# Nanobody substitutions against an ArsR-type helix-turn-helix protein

Target, an HTH arsR-type domain-containing protein from Frondihabitans (possibly one domain of it): MRVARQIAPQPELDDAAFINTSVTRRRIVTELHVAGPLTFAELLRATGRSPRRLRSQLRSLVGRGLVGCTAPEQRRRPQGHGELYSLAA

Starting nanobody (VHH): QVQLVESGGGLVQAGGSLKVSCAASGRTISSMYVAWFRQAPGKEREFVSGISGGGSTKYADSVKGRFTISRDNTKNTVSLQMDSLKPEDTAVYYCAASWVQLDDLSGPDLYQYWGQGTQVTVSS

Predicted complex (target, then binder):
């Protein structure tokens, strides 16, 4: 007996599967785990991806609540500023 | 975020069996890499067993053939069945989970979430 095709539930990757199906997402998560909060510029250097690709992947991870993005507070960093990205607690 | 809680520890005679379980809340762990580590008094925390999101398993040599890791995604749990227990298995057993599937899973620094541990004591 064959099951007729109906409106299949749209497959939603769970969070771990979503991370692991992209080399870029795996790299972002690994870097944030190992190095702690990083700016966009730091992630560009760590991942080696184009800014457009990185921004797209960060937006996706933030949208799922897997990565947090905080506005910069007053910080005493010698180089530039920008939002900090971190793994969601 | 993921919260992990171990249960099932206790006192057991050598040669006996015990099952420890790791229950997760907050997010599903169904595709995460989940591992058991243990720490005996005076020793470093060591890898015991792991299970990937796809169901592949790995065991430390010291427990192969005696321990079985399994995953129940309907209960969002991972369990470790421990048979033929020896006094050397006495330790606090920790559940750990990682978002990322890595080539070397024996390092504790690779895991983002940890439980508080459950004590397993094997008397002779």
């Amino acid at each position: 007996m064959r099951v007729a095709r109906q409106i299949a539930p749209q497959p939603e990757l769970d969070d771990a599967a979503f991370i692991n199906t992209s080399v870029t997402r795996r790299r972002i998560v690994t870097e944030l785990h190992v190095a702690g909060p990083l700016t966009f510029a730091e992630l560009l250097r760590a991942t080696g991806r184009s800014p457009r690709r990185l921004r797209s992947q960060l937006r996706s991870l933030v949208g799922r609540g897997l990565v947090g993005c905080t506005a910069p507070e007053q910080r005493r960093r010698p180089q530039g500023h920008g939002e900090l990205y971190s793994l969601a607690a | 975020q993921v919260q992990l809680v171990e249960s099932g520890g206790g006192l057991v005679q050598a040669g006996g069996s015990l099952k420890v379980s790791c229950a997760a809340s907050g997010r599903t762990i169904s595709s995460m890499y989940v591992a058991w580590f243990r720490q005996a008094p005076g020793k470093e925390r060591e890898f015991v067993s792991g299970i990937s999101g796809g169901g592949s398993t790995k065991y430390a040599d010291s427990v192969k053939g005696r321990f079985t890791i399994s995953r129940d995604n309907t209960k969002n749990t991972v369990s470790l069945q421990m048979d033929s227990l020896k006094p050397e298995d006495t330790a606090v057993y920790y559940c750990a989970a990682s978002w990322v599937q890595l080539d070397d899973l024996s390092g504790p620094d690779l895991y983002q979430y940890w439980g508080q541990g459950t004590q397993v004591t094997v008397s002779s």

The site spans the target's helical residues D15, A16, A17, I19, N20, R26, V29, T30, H33 and R64, strand residue L87, and loop residues D14, G65, L66, A88 and A89. The nanobody meets it mainly through CDR1 and CDR3. Numbering is sequential along each chain and follows no antibody scheme.

All structures and effects here come from computation, not experiment. Every substitution is in the binder, and each mutant is compared with the parent sequence, meaning the best design so far.

## CDR3 and the target's helices

Problem: Tell me what V100D/Y113N does to predicted affinity for the target.

Solution: It lowers it sharply. In the parent sequence, V100 rests against target V29, while Y113 only grazes target A88. The mutant has no reliable pose, so its contacts are unknown. A carboxylate beside valine's methyl groups is a plausible liability, though losing the ring at 113 may also matter.

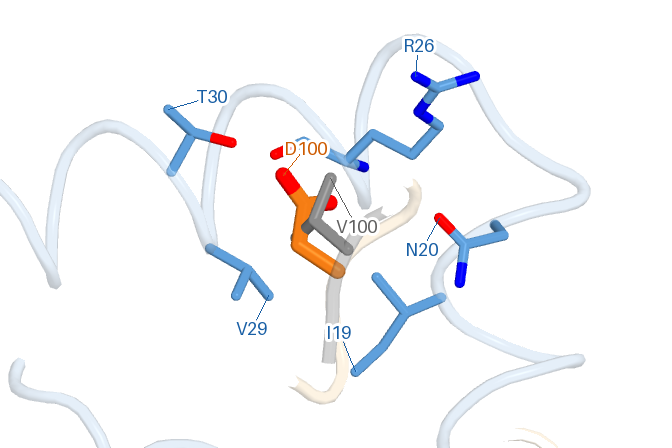
V100D laid onto the parent's pose near target I19, N20, R26, V29 and T30, with old side chains gray, new ones orange and target residues blue. Only one of the repeated predictions is pictured each time, with dashes for its possible hydrogen bonds; the text follows the consensus of the predictions, so the two can differ.

Problem: Is the predicted binding of D109S/Y111D stronger or weaker?

Solution: Much weaker. Binder D109 hydrogen-bonds to target H33 through its backbone, and Y111 brushes the same histidine. Serine retains that backbone, yet the model cannot place the mutant with confidence. These sparse contacts do not explain the drop; perhaps replacing an aromatic ring with a charge unsettles CDR3.

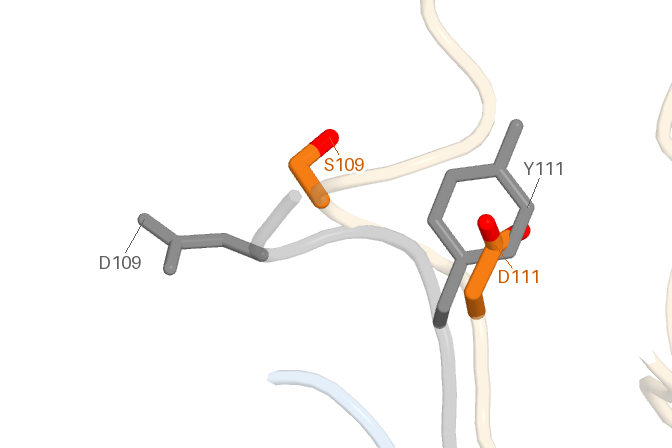
D109S/Y111D, with no target residue close enough to be drawn.

Problem: What is the expected binding outcome of W99D/V100F/D109N?

Solution: Probably greatly diminished binding. Binder W99 lies against target D15, A16, I19, V29 and L66, and its backbone hydrogen-bonds to target N20. Aspartate would replace that broad ring with a small negative group near target D15. Phenylalanine might also crowd V100's place on target V29, while N109 removes a charge. No dependable complex emerges to separate these effects.

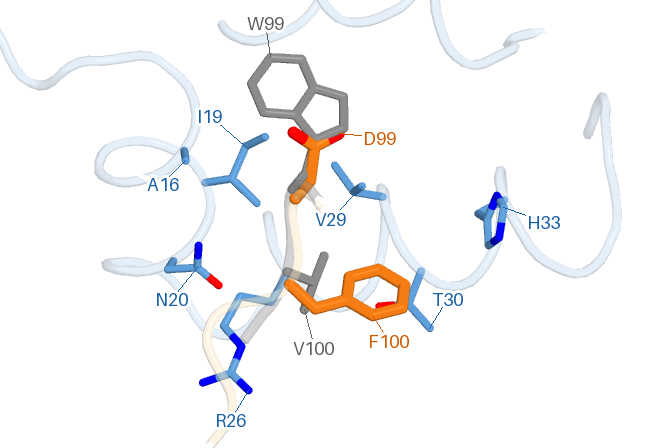
W99D/V100F laid onto the parent's pose, near target I19, N20, R26 and V29.

## S31 and the far end of CDR3

Problem: Should I prioritize S31N/L110A when choosing which binders to make?

Solution: There is no particular reason to; predicted binding is about unchanged. Binder S31 hydrogen-bonds to target D14 through both side chain and backbone, and sits against target A16 and A17. N31 keeps only a side-chain bond to D14. The binder also loses S30's bond to target D14, M32's packing on target A16 and Q101's backbone bond to target N20.

Meanwhile, A110 gains a backbone hydrogen bond to target H33, which L110 hardly reached. The gain may offset the losses, but the parent sequence stays.

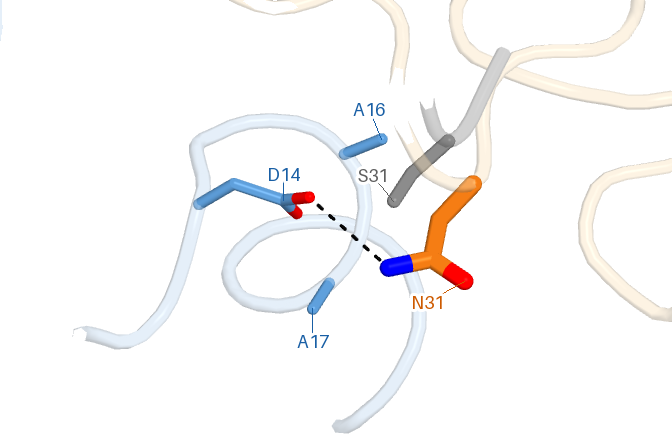
S31N beside target D14, A16 and A17.

Problem: Is binding predicted to be impaired by S31D/L110F/Q112K?

Solution: Yes, severely, and the mutant finds no convincing pose. Aspartate at 31 would swap a hydrogen-bond donor for a charge that repels target D14. Near target H33, lysine replaces the neutral Q112 that packs there, and phenylalanine enlarges the lightly touching L110. Repulsion is a reasonable suspect, but any of the three could contribute.

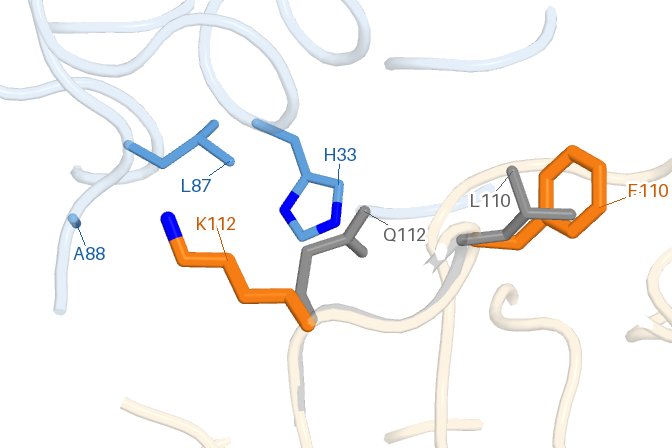
L110F/Q112K laid onto the parent's pose, near target H33, L87 and A88.

Problem: Does S31R/Y111M cost us anything in predicted binding?

Solution: Yes, a great deal. Arginine might seem a natural partner for target D14, but the serine it replaces fits closely against target A16 and A17, where a long side chain may lack room. M111 also gives up the ring that skims target H33. Without a trustworthy pose, neither explanation can be confirmed.

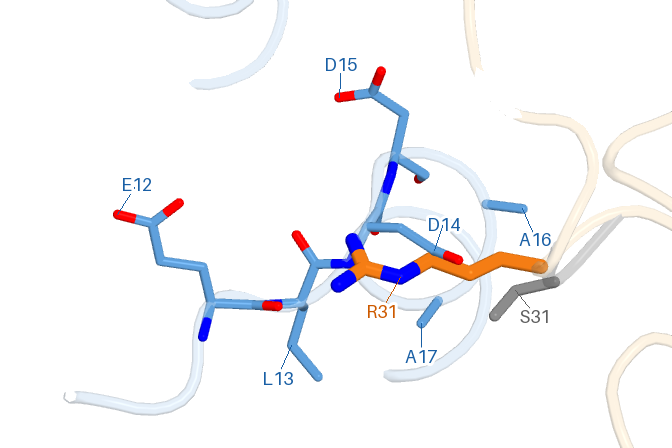
S31R laid onto the parent's pose, beside target residues E12 to A17.

## The patch beneath W99

Problem: Tell me what W99Y/V100T does to modelled affinity.

Solution: It lowers it greatly, leaving the binding mode uncertain. Both substitutions look conservative. However, tyrosine offers less surface than tryptophan to target I19, V29 and L66, and threonine puts a hydroxyl where V100 presents a methyl group near target V29. The patch may need both size and nonpolar character.

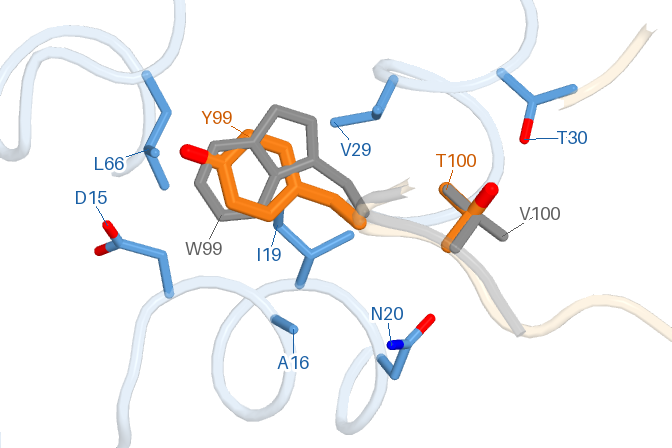
W99Y/V100T among target D15, A16, I19, N20, V29, T30 and L66.

Problem: Pick the word for the expected binding of W99L/L110P: stronger or weaker?

Solution: Weaker, by a wide margin, with no well-defined complex. Leucine is hydrophobic but probably too small to cover W99's footprint from target A16 to L66. Proline at 110 removes a backbone NH and restricts the loop next to D109's bond with target H33. Either could be responsible.

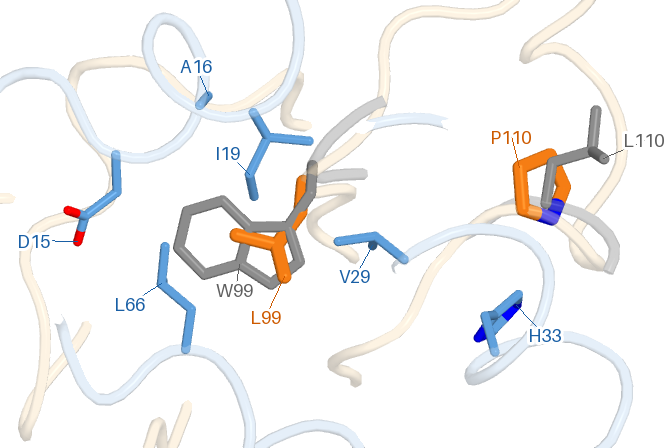
W99L/L110P with target A16, I19, V29, H33 and L66.

## CDR1 and the acidic pair D14 and D15

Problem: What is the expected binding outcome of R27Y/V100T/Y111W?

Solution: Probably far poorer binding. Binder R27 forms a salt bridge with target D15, packs against D15 and L66, and hydrogen-bonds to the backbone of target R64 and G65. Tyrosine cannot supply that charge or that spread of donors. The mutant, which has no settled pose, also makes position 100 more polar and 111 bulkier, so the blame cannot be assigned.

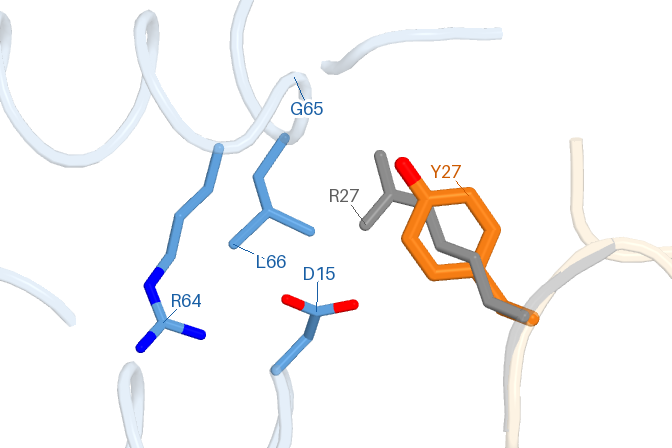
R27Y laid onto the parent's pose, near target D15, R64, G65 and L66.

Problem: Should I prioritize S31R/Y111N/Y113L?

Solution: No, deprioritize it; predicted binding falls steeply and no credible docking remains. Arginine again replaces the compact serine beside target D14, A16 and A17. The binder also loses the rings at 111 and 113, which only brush target H33 and A88 but might support the loop. Two poor S31R mutants suggest crowding, although both also lose the aromatic at 111.

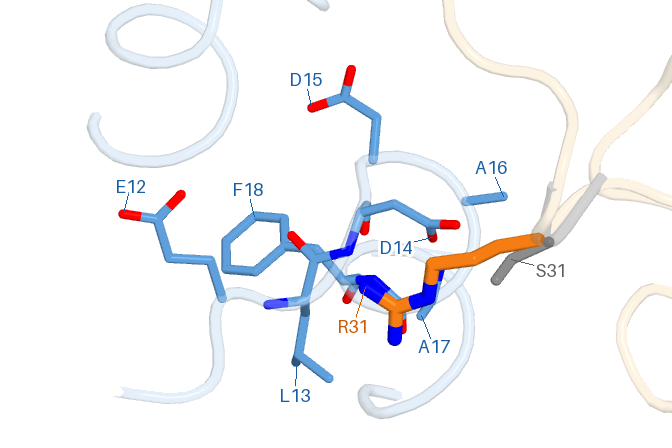
S31R laid onto the parent's pose, alongside target residues E12 to F18.

Problem: Is modelled binding impaired by R27Y/S30G/S31T?

Solution: Yes, heavily. Tyrosine removes R27's salt bridge to target D15, and glycine removes the S30 hydroxyl that bonds to target D14. Threonine keeps a hydroxyl at 31 but adds a methyl group near target A16 and A17. The mutant cannot be positioned reliably, plausibly because so much of CDR1's polar network changes together.

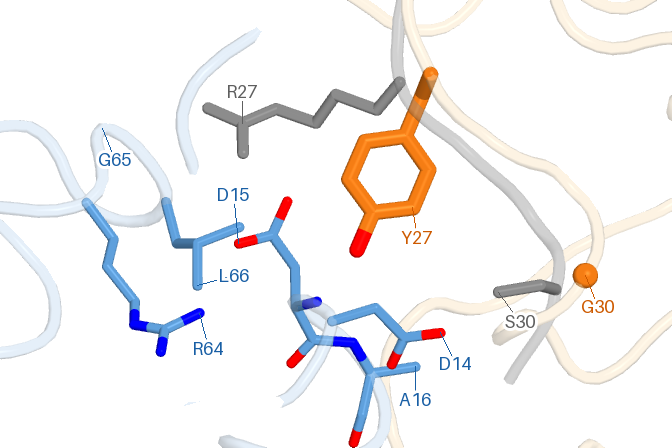
R27Y/S30G laid onto the parent's pose, near target D14, D15, R64 and G65.

Problem: Does S30Y/M32A/D109M cost us any expected binding?

Solution: Yes, much is lost, along with a clear pose. Tyrosine would carry its hydroxyl well beyond the spot where S30 meets target D14, and alanine shortens the M32 side chain that rests on target A16. Methionine could in principle keep position 109's backbone bond to target H33, so the CDR1 substitutions are easier to rationalize as causes.

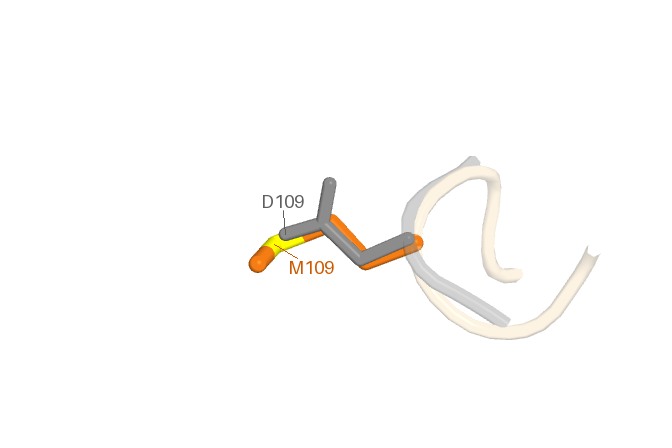
D109M laid onto the parent's pose, with no target residue near enough to be drawn.

## The center and edges of the site

Problem: Tell me what W99H/D109L does to computed affinity.

Solution: It lowers it drastically, and the model settles on no firm arrangement. Histidine is aromatic, but smaller and more polar than the tryptophan covering target I19, V29 and L66. Leucine changes a position that reaches target H33 only through its backbone. Every mutant lacking W99 has fared badly, which implicates the indole, though none changes it alone.

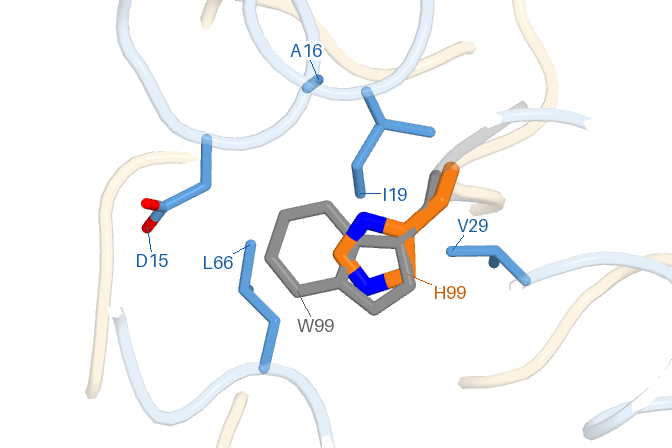
W99H laid onto the parent's pose, among target D15, A16, I19, V29 and L66.

Problem: Is T28L/S30D predicted to bind more strongly or more weakly?

Solution: Far more weakly. Binder T28 packs against target D14 and S30 hydrogen-bonds to it. The substitutions would flank that carboxylate with a larger nonpolar group and a second negative charge. No pose is secure enough to show this, but both seem poor matches for an acid.

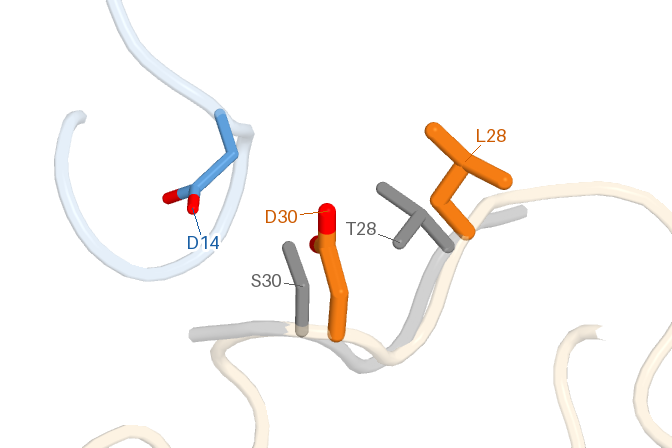
T28L/S30D beside target D14.

## Around H33 and the target's C terminus

Problem: What is the expected binding outcome of D109F/L110M/Y111F?

Solution: Probably improved binding. F109 preserves the backbone hydrogen bond to target H33. M110 now packs against that histidine, which leucine scarcely touched, and F111 remains in glancing contact. Flexible methionine may fit the imidazole better, while phenylalanine keeps a ring at 111, but no substitution can be credited alone. This mutant becomes the parent sequence.

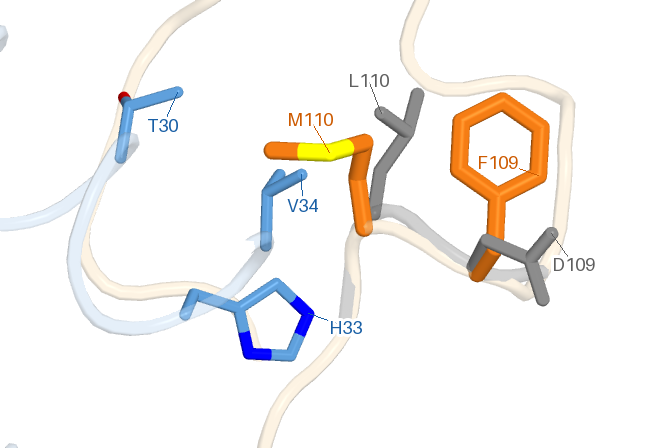
D109F/L110M near target T30, H33 and V34.

Problem: Should I prioritize R27K/V100K/Y113Q, made on this new parent sequence?

Solution: No; predicted binding drops a long way and the pose becomes unreliable. Lysine keeps a positive charge for target D15 but may not also reach the backbone of target R64 and G65, as R27 does. K100 brings a charge to target V29, near the positive target R26. Q113 removes a ring that skirts target A88 and A89. The parent sequence is retained.

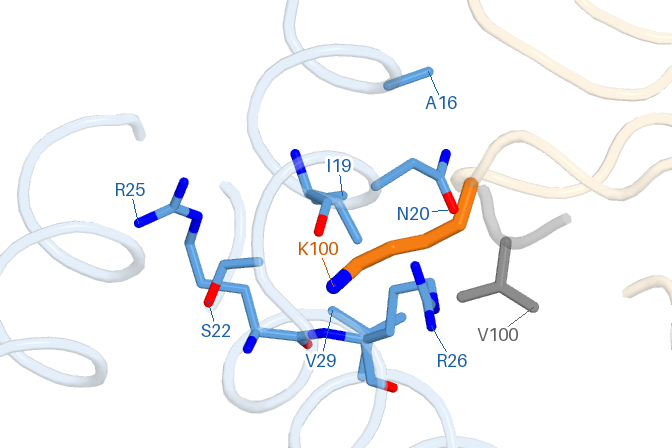
V100K laid onto the parent's pose, near target I19, N20, R25, R26 and V29.

Problem: Is predicted binding impaired by F109I/Y113F?

Solution: Not at all; it is enhanced. I109 keeps the backbone bond to target H33, while F113 has no persistent target contact in place of tyrosine's slight touch on target A88 and A89. These contacts do not explain the gain, which might come from the shape of the loop. Both substitutions are carried forward.

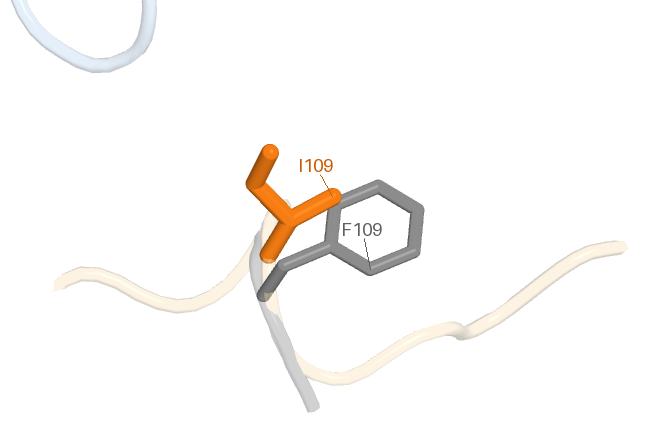
F109I, with no target residue within drawing range.

## What the target asks of a binder

The best design carries D109I/L110M/Y111F/Y113F: QVQLVESGGGLVQAGGSLKVSCAASGRTISSMYVAWFRQAPGKEREFVSGISGGGSTKYADSVKGRFTISRDNTKNTVSLQMDSLKPEDTAVYYCAASWVQLDDLSGPIMFQFWGQGTQVTVSS

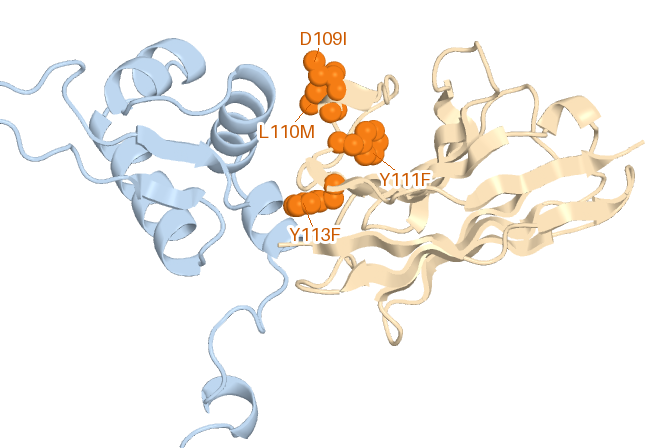
The final complex, with the target pale blue, the binder pale orange and side chains that differ from the start as orange spheres.

Its predicted binding is far better than the starting nanobody's, with moderate confidence in the interface. Binder I109 and F111 both make backbone hydrogen bonds to target H33, though M110's packing is no longer evident. Framework Q1 bonds to the backbone of target G65 and A89.

Every mutant combines substitutions, so preferences at single positions are inferences. At the center, the predictions favor the large indole of W99 over target A16, I19, V29 and L66, with small, nonpolar V100 beside it and Q101 against target N20. In CDR1 they favor R27 for target D15 and the nearby backbone, small hydroxyl-bearing residues at 28, 30 and 31 around target D14, and M32 on target A16. Asparagine at 31 is tolerated alongside L110A.

The predicted gains come from the far end of CDR3, with nonpolar residues at 109 and 110, phenylalanine at 111 and 113, and Q112 kept against target H33. Hydrophobicity at 109 is no guarantee, since methionine and leucine there appear in poor mutants that also alter other contacts.

The predictions argue against shrinking W99, replacing R27, putting polar, charged or bulky groups at 100, placing acids or large side chains beside target D14, and giving up the rings at 111 and 113.